A tyrosine stands on a helix of the bacterial enzyme 4-carboxymuconolactone decarboxylase, offering its aromatic ring amid a mix of charged and hydrophobic side chains. That surface is the target for a 125-residue nanobody.

The target sequence: MEKDLYEQGLKIRREVVGDAYVDKALNDADSFSLPMQELVTKYCWGDVWARSGLERRDRSLVNLGMIAALNRPDELQAHIRGAINNGVTKDEIREVLLQVAIYCGMPAGLGSFKAARQVFKEMGI

The starting nanobody: EVQLVESGGGLVQPGGSLRLSCAASGVDLSKYVAGWFRQAPGKGREFVATHKSTSAGDRTNYADSVKGRFTISRDNAGNSVYLQMNSLRAEDTAVYYCLFWPQDIYATSEQRYYWGQGTQVTVSS

Predicted structure:
């Protein structure tokens, strides 16, 4: 079970994030960054994302809220694309970001809407 | 230039079936996420289904409204995507668009999103 945590994490990471990004992240890792890449692959993807208690799309929704609250617009845009890949709708994304505005502050909410609208425009949706 | 051509639309009775096809030409999109969106009169484009291939395997996602009735698939070369629509209902009436986009969620705005021209599906009793 423990020995499969990295392999499970790598599989899920590739499924959610995409092969090209994962390959670059691992190939570019050096002695300074490698422990962080291992931590991400094993415990973010192999443990938490692998748990059956929430569907993958629901985990994406939770992530959108947290990333929006942390005011990380580039990361938010990436995870909005990931959420759409997992079948999350524009209406669902709007509801999450409205919740962020109320619980985390209007600047975070407004900035998150701007980031989301840019992704939708780029996709043509 | 890349072109996507949808086909297979038409008029069908409730409970009937249609198979939509989308063929890409001019570029290799086999590593892109493939999807179907639809637009009913007076509404925005609505997510229907996605097909994503990674080194970890294939994944599909469906809107709740079509789960169990629609099946997305892809040819072996990956440049054509299909939507098998069974048990059609009046609310499935829409223009159906195929879309290909990058699977890497961190891809920049310079990544191309490829939309088809649309094919009409009309479900009428």
């Amino acid at each position: 079970m423990e020995k499969d945590l990295y392999e499970q994490g790598l599989k899920i990471r590739r499924e959610v994030v995409g092969d090209a990004y994962v390959d670059k992240a691992l190939n570019d890792a050096d002695s300074f960054s490698l422990p962080m890449q291992e931590l991400v692959t094993k415990y973010c993807w192999g443990d938490v994302w692998a748990r059956s208690g929430l569907e993958r799309r629901d985990r994406s929704l939770v992530n959108l809220g947290m990333i929006a609250a942390l005011n990380r617009p580039d990361e938010l845009q990436a995870h909005i694309r990931g959420a759409i890949n997992n079948g999350v709708t524009k209406d669902e994304i709007r509801e999450v970001l409205l919740q962020v505005a109320i619980y985390c502050g209007m600047p975070a909410g407004l900035g998150s809407f701007k980031a989301a609208r840019q992704v939708f425009k780029e996709m043509g949706i | 230039e890349v072109q996507l051509v949808e086909s297979g639309g038409g008029l069908v009775q409730p409970g009937g079936s249609l198979r939509l096809s989308c063929a890409a030409s001019g570029v290799d999109l086999s590593k892109y996420v493939a999807g179907w969106f639809r637009q009913a009169p007076g509404k925005g484009r609505e997510f229907v289904a996605t097909h994503k291939s990674t080194s970890a395997g294939d994944r599909t996602n469906y809107a709740d409204s079509v789960k169990g009735r629609f099946t997305i698939s892809r040819d072996n070369a990956g440049n054509s995507v299909y939507l098998q629509m069974n048990s059609l209902r009046a609310e499935d009436t829409a223009v159906y668009y195929c879309l290909f986009w990058p699977q890497d969620i961190y891809a920049t705005s310079e990544q191309r999103y490829y939309w088809g021209q649309g094919t009409q599906v009309t479900v009428s009793s």

Every structure and every effect on binding here is a computer prediction, not a measurement. Residues are numbered sequentially along each chain, without an antibody scheme. Each round mutates the best nanobody so far, the incumbent.

## Round 1: Ala107

Ala107, in the binder's CDR3 loop, only grazes target Arg81. Is a variant with glycine in place of Ala107 predicted to bind better? No, it is comparable, and the incumbent stays. Glycine makes no lasting contact, so the missing methyl group probably contributes little.

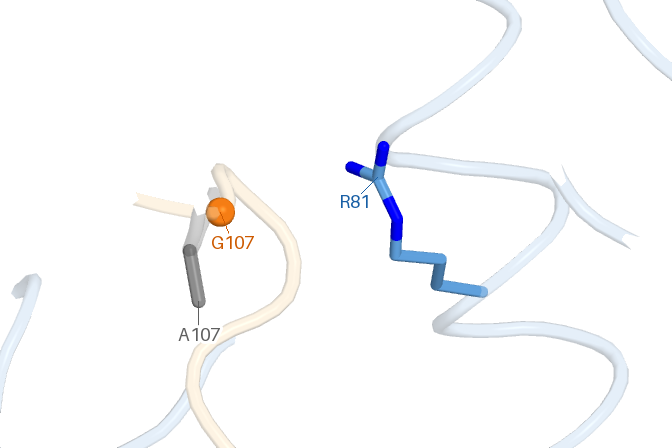
Glycine in place of Ala107 near target Arg81, with the old side chain gray, the new residue orange and target residues blue. Dashes in these pictures mark polar contacts in a single prediction; the text goes by what most predictions agree on, which may be fewer bonds.

## Round 2: Ile105 and Tyr106

In CDR3, Ile105 rests against target Val17, Ala78 and Arg81, while Tyr106 meets target Val17, Tyr21 and Ala78 and hydrogen-bonds to Glu75. How is binding affected by asparagine in place of Ile105 and arginine in place of Tyr106? Very negatively, the prediction says. No reliable pose emerges. Polar replacements probably spoil a hydrophobic fit, though neither can be blamed alone.

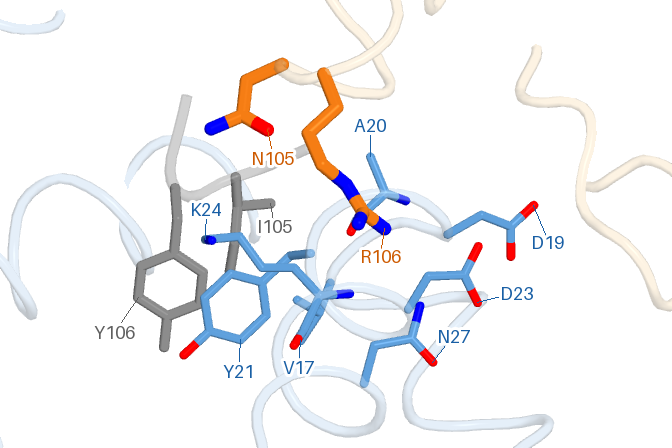
Asparagine in place of Ile105 and arginine in place of Tyr106, overlaid on the earlier pose near target Val17 and Tyr21.

## Round 3: Thr54

Thr54 in CDR2 brushes target Arg14, Glu15 and Asp19. Does isoleucine in place of Thr54 undermine the incumbent? No, predicted binding keeps pace, and the incumbent stands. Isoleucine leans on target Glu15 while binder Arg59 loses touch with target Arg56, perhaps an even trade.

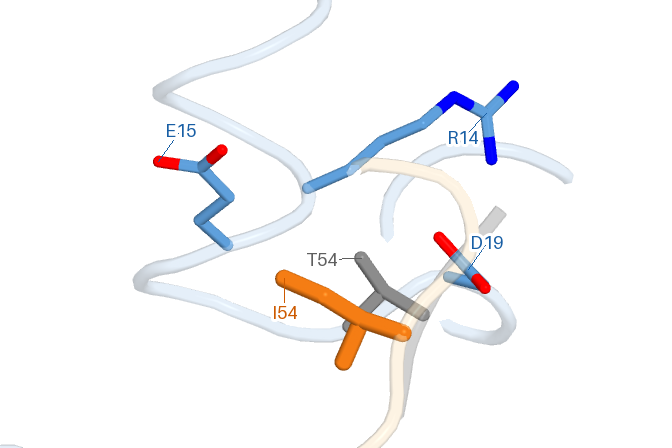
Isoleucine in place of Thr54, with target Arg14, Glu15 and Asp19.

## Round 4: Ala56

Ala56 in CDR2 sits against target Lys11 and Glu15. Does serine in place of Ala56 make a better binder? Yes, it is predicted to, and this becomes the incumbent. Serine keeps both contacts and adds a hydrogen bond to Glu15, although binder Ser55 loses its backbone bond to target Asp19. Giving the carboxylate a small hydroxyl partner may explain the gain.

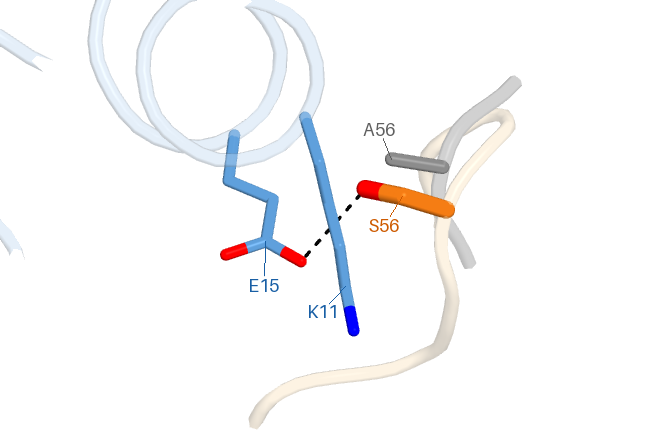
Serine in place of Ala56, with target Lys11 and Glu15.

## Round 5: Asp104

Asp104 in CDR3 touches target Tyr21 and hydrogen-bonds to its backbone. Is binding stronger, weaker or unchanged with asparagine in place of Asp104? Weaker, as modelled. Asparagine still touches Tyr21 but loses the bond, plausibly because a neutral amide is a poorer acceptor than a carboxylate. Bonds from binder Ser56 to target Glu15 and binder Gln103 to target Asn85 also disappear.

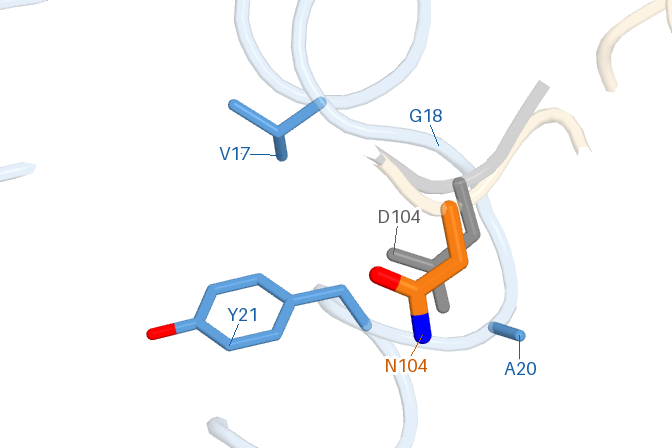
Asparagine in place of Asp104, with target Ala20 and Tyr21.

## Round 6: Tyr106

Binder Tyr106 lies among target Val17, Tyr21 and Ala78, bonded to Glu75. Does leucine in place of Tyr106 disrupt the association? Yes, predicted binding suffers. Leucine contacts target Ala20, Tyr21 and Lys24, giving up the other partners. Hydrophobicity alone seems insufficient without tyrosine's reach and hydroxyl.

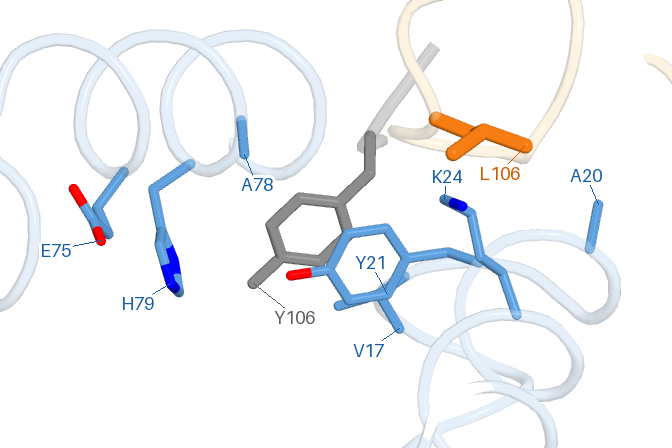
Leucine in place of Tyr106, with target Tyr21, Lys24 and Glu75.

## Round 7: Asp58

Asp58 in CDR2 has no lasting contact with the target. Is serine in place of Asp58 predicted to improve binding? No, the two are comparable, so aspartate stays. Serine finds no partner either. Binder Ser56 loses its bond to target Glu15 at no evident cost, a caution against resting too much on one modelled bond.

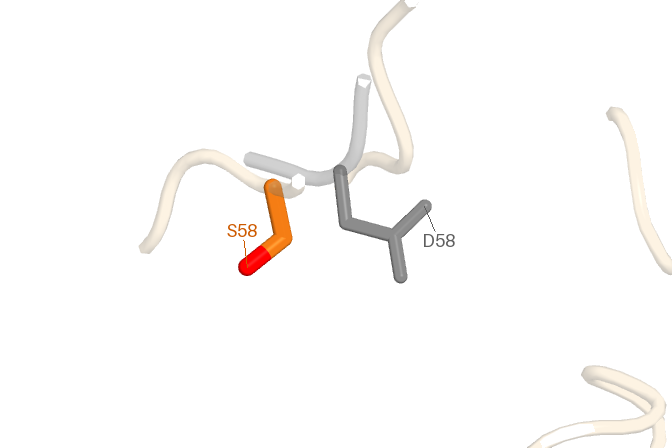
Serine in place of Asp58, with no target residue close enough to draw.

## Round 8: Ser55 and Tyr106

Ser55 in CDR2 hydrogen-bonds to target Asp19, and binder Tyr106 spans target Val17, Tyr21, Glu75 and Ala78. What happens to binding with methionine in place of Ser55 and isoleucine in place of Tyr106? It is predicted to fall sharply, leaving no trustworthy pose. Both mutations remove a hydroxyl that serves an acidic partner, a plausible cause, but their effects cannot be separated.

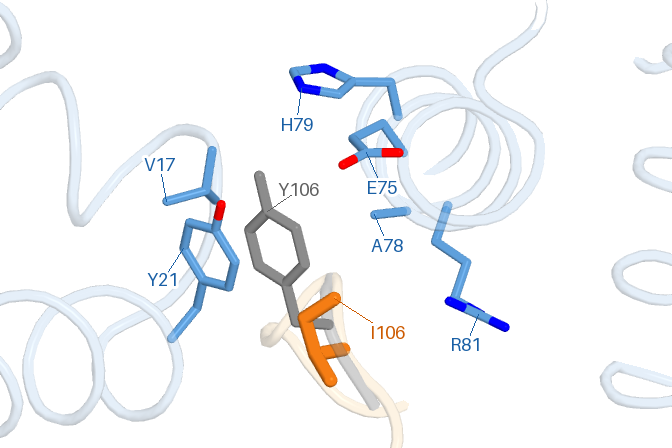
Isoleucine in place of Tyr106, with target Val17, Tyr21 and Glu75.

## Round 9: Leu99

Leu99 in CDR3 just reaches target Met123. Does phenylalanine in place of Leu99 undercut what the incumbent does well? No, it keeps pace in the prediction, but is not adopted. The ring has no stable target contact. Binder Trp101 and Ile105 pick up target Ile84 and His79 respectively, while binder Asp104 stops resting on target Tyr21, shifts that may cancel.

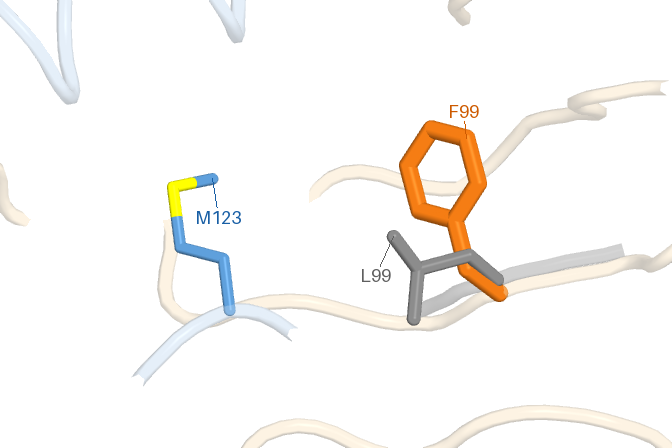
Phenylalanine in place of Leu99, with target Met123.

## Round 10: Gly57 and Leu99

Gly57 in CDR2 has no regular partner, and binder Leu99 skims target Met123. Do serine in place of Gly57 and phenylalanine in place of Leu99 beat the incumbent? Yes, the pair is predicted to bind better, and both are carried forward.

Ser57 nestles against target Glu15 and takes over the hydrogen bond from binder Ser56, which now bonds to the backbone of target Lys11. Binder Ser55 regains its backbone bond to target Asp19, though two bonds to target Asn85 go. Phe99 still lacks steady contact and makes no difference alone, so Ser57 likely drives the gain, possibly with its help.

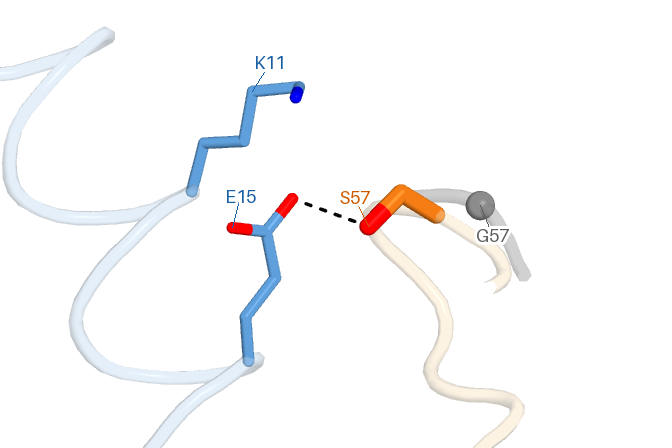
Serine in place of Gly57, with target Lys11 and Glu15.

## Round 11: Asp58

In the updated loop, Asp58 still has no firm target contact. Does serine in place of Asp58 now count as stronger, weaker or no change? No change in computed binding, and the incumbent holds. Serine also stays unengaged, and losing the bond between binder Ser56 and target Lys11 appears to matter little.

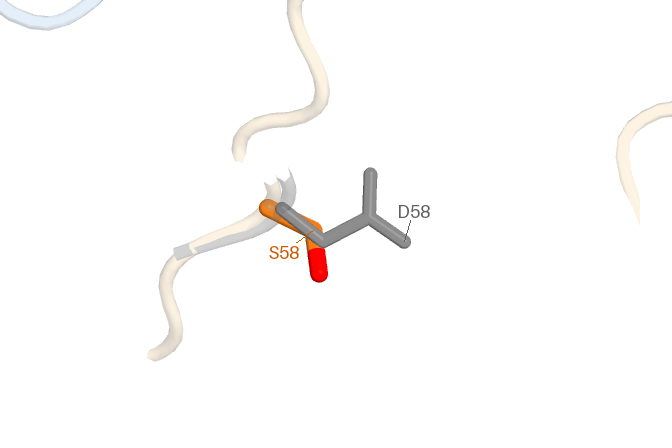
Serine in place of Asp58, with no target residue within drawing range.

## Round 12: Thr54

Binder Thr54 lightly touches target Arg14, Glu15 and Asp19. Does aspartate in place of Thr54 disturb the association? Yes, modelled binding weakens. Aspartate gains a salt bridge to target Arg56 but brings its negative charge close to Glu15, and binder Ser55 loses both bonds to Asp19. Since isoleucine is tolerated here, charge is the likelier problem than the loss of threonine.

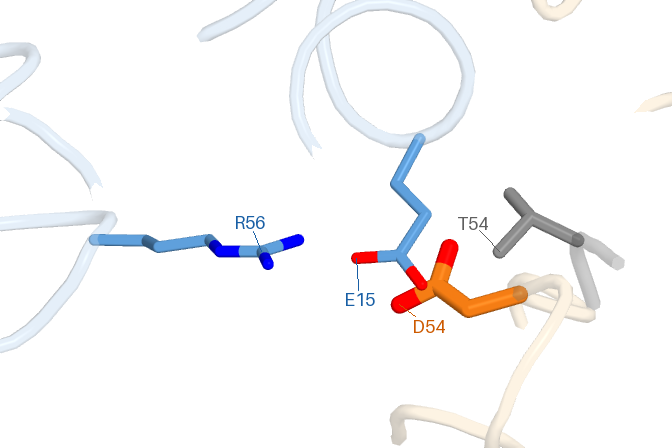
Aspartate in place of Thr54 near target Glu15 and Arg56, with the old binder overlaid on the new pose.

## Round 13: Tyr113

Tyr113 in CDR3 lies against target Glu122 and Met123 and hydrogen-bonds to Arg81. Is asparagine in place of Tyr113 predicted to bind better? No, it comes out worse. Asparagine touches Met123 and bonds to the backbone of Glu122, but loses Arg81. The short amide probably cannot match the ring's reach and broad surface.

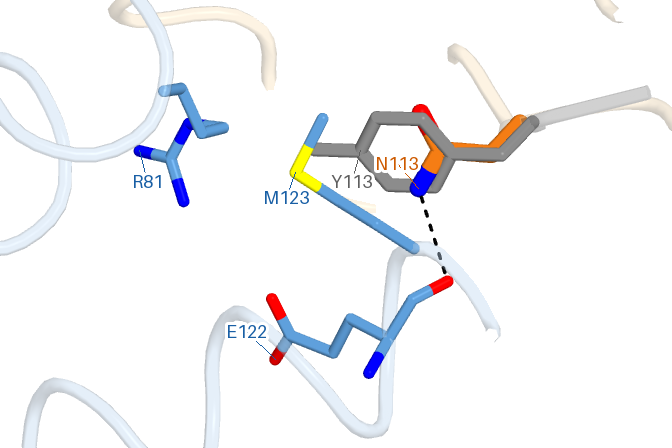
Asparagine in place of Tyr113, with target Arg81, Glu122 and Met123.

## Round 14: Gln111

Gln111 in CDR3 makes no persistent target contact. How does glutamate in place of Gln111 affect binding? Negatively, according to the prediction. Glutamate adds a negative charge but has no steady partner either, so the contacts do not explain this result.

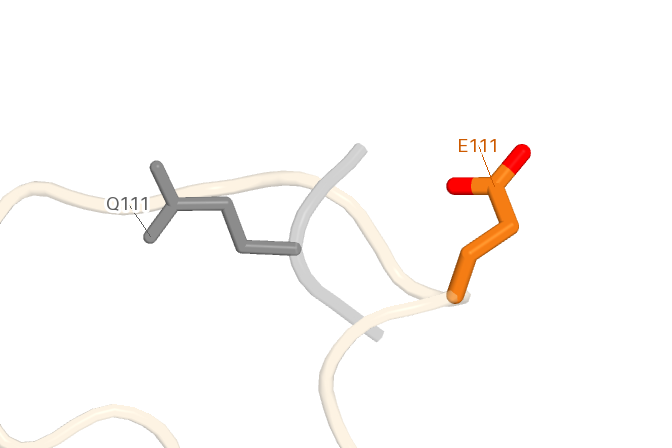
Glutamate in place of Gln111, with the old binder overlaid on the new pose and no target residue near enough to draw.

## Round 15: Ser56

Binder Ser56 touches target Lys11 and bonds to its backbone. Does isoleucine in place of Ser56 undermine the incumbent? No, predicted binding stays level, and serine is retained. Isoleucine lies against target Lys11 and Arg14. With binder Ser57 now serving target Glu15, extra packing may compensate for the missing hydroxyl.

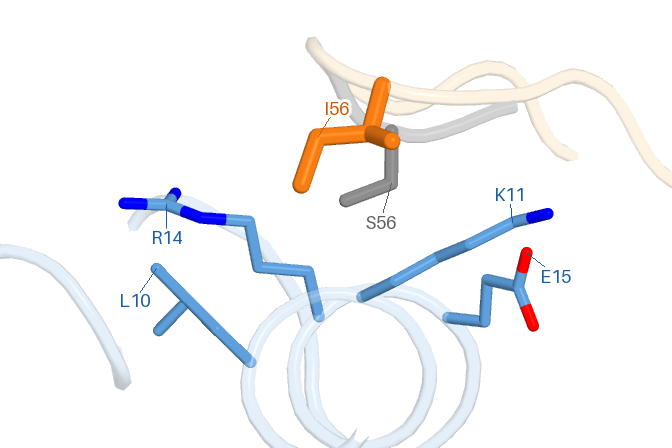
Isoleucine in place of Ser56, with target Lys11, Arg14 and Glu15.

## Round 16: Asp104 and Tyr106

Binder Asp104 now rests on target Ala20 and Tyr21, while binder Tyr106 holds target Val17, Tyr21, Glu75 and Ala78. Is a version with isoleucine in place of Asp104 and threonine in place of Tyr106 the better binder? No, it is predicted to be far poorer, with no dependable pose. Both positions are sensitive to single mutations, so either or both could be responsible.

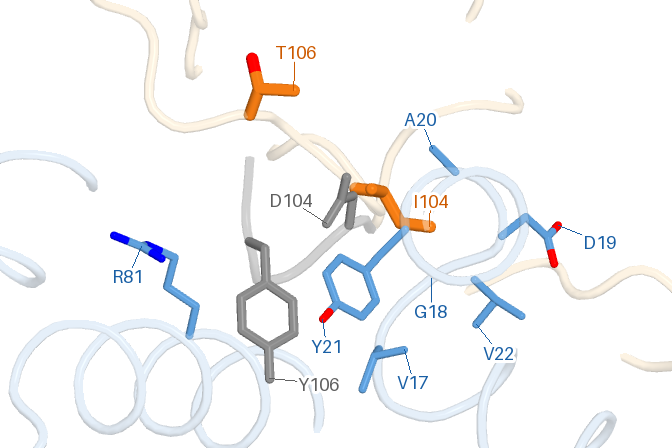
Isoleucine in place of Asp104 and threonine in place of Tyr106, overlaid on the earlier pose near target Val17, Ala20 and Tyr21.

## Round 17: Gln103 and Asp104

Gln103 in CDR3 touches target Gly18 and bonds to the backbone of Asp19, and binder Asp104 meets target Ala20 and Tyr21. Do phenylalanine in place of Gln103 and arginine in place of Asp104 leave binding stronger, weaker or unchanged? Much weaker, as computed. No convincing pose forms. Added bulk and a reversed charge may not suit this close approach, but neither mutation is tested alone.

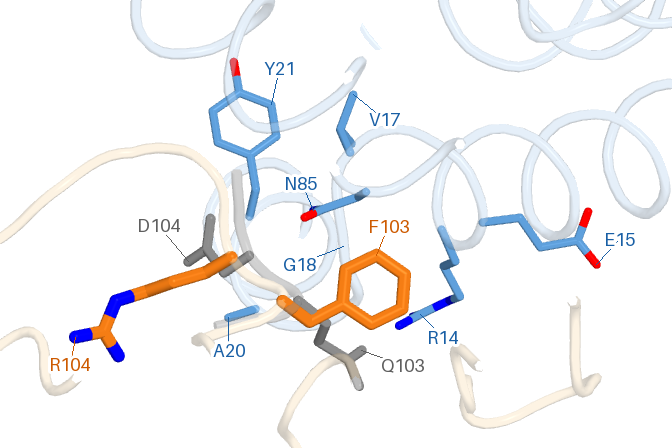
Phenylalanine in place of Gln103 and arginine in place of Asp104, with target Gly18, Ala20 and Tyr21.

## Round 18: Lys52

Lys52 in CDR2 hydrogen-bonds to target Asn86 and the backbone of target Glu15. Does isoleucine in place of Lys52 disrupt the association? No, it is predicted to promote it, and this becomes the incumbent. Ile52 and binder Thr50 both settle against target Asn85. Nearby, binder Thr54 meets Glu15, and binder Ser57 replaces Ser56 against target Lys11. A compact hydrophobic side chain may fit better than a lysine, whose charge is costly to bury.

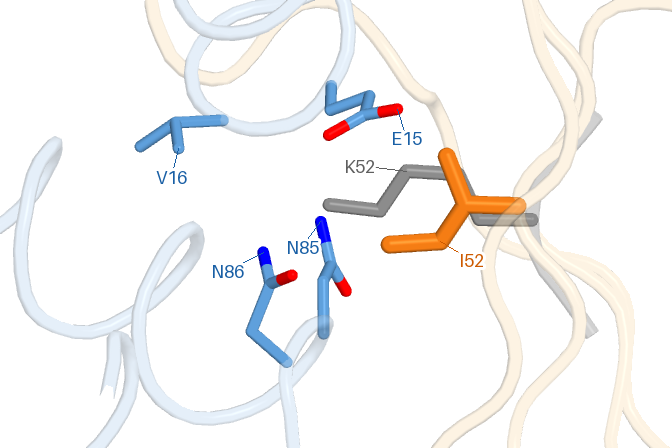
Isoleucine in place of Lys52, with target Glu15, Asn85 and Asn86.

## The resulting design

The best design overall carries isoleucine in place of Lys52, serine in place of both Ala56 and Gly57, and phenylalanine in place of Leu99. It is predicted to bind far better than the start, with a confidently modelled interface.

Its sequence: EVQLVESGGGLVQPGGSLRLSCAASGVDLSKYVAGWFRQAPGKGREFVATHISTSSSDRTNYADSVKGRFTISRDNAGNSVYLQMNSLRAEDTAVYYCFFWPQDIYATSEQRYYWGQGTQVTVSS

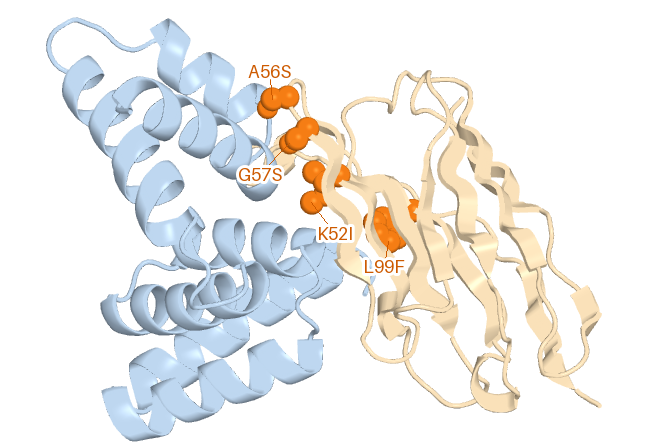
The final complex, with the target pale blue, the binder pale orange and side chains that differ from the start as orange spheres.

## What this target wants

The predictions favor preserving the CDR3 core. That means hydrophobic Ile105 against target Val17, Ala78 and Arg81, and Tyr106 with both its ring and its hydroxyl for target Glu75. Aspartate is preferred to asparagine at binder position 104, as is tyrosine at 113. The case for binder Gln103 and Ile105 is less direct, since they change only in pairs. Binder Phe37, Trp101 and Trp115 cover the target's tail, from Met123 to Ile125, but go untested.

In CDR2, the predictions favor isoleucine at 52 against target Asn85 and a small hydrogen-bond donor for target Glu15, supplied by serine at 56 or 57, while binder Ser55 holds target Asp19. Binder positions 58 and 107 tolerate the small residues tried, and 56 accepts isoleucine once Ser57 is present. The changes to avoid, on these predictions, are negative charge at 54 or 111, smaller substitutes for Tyr106 or Tyr113, and paired replacements within positions 103 to 106.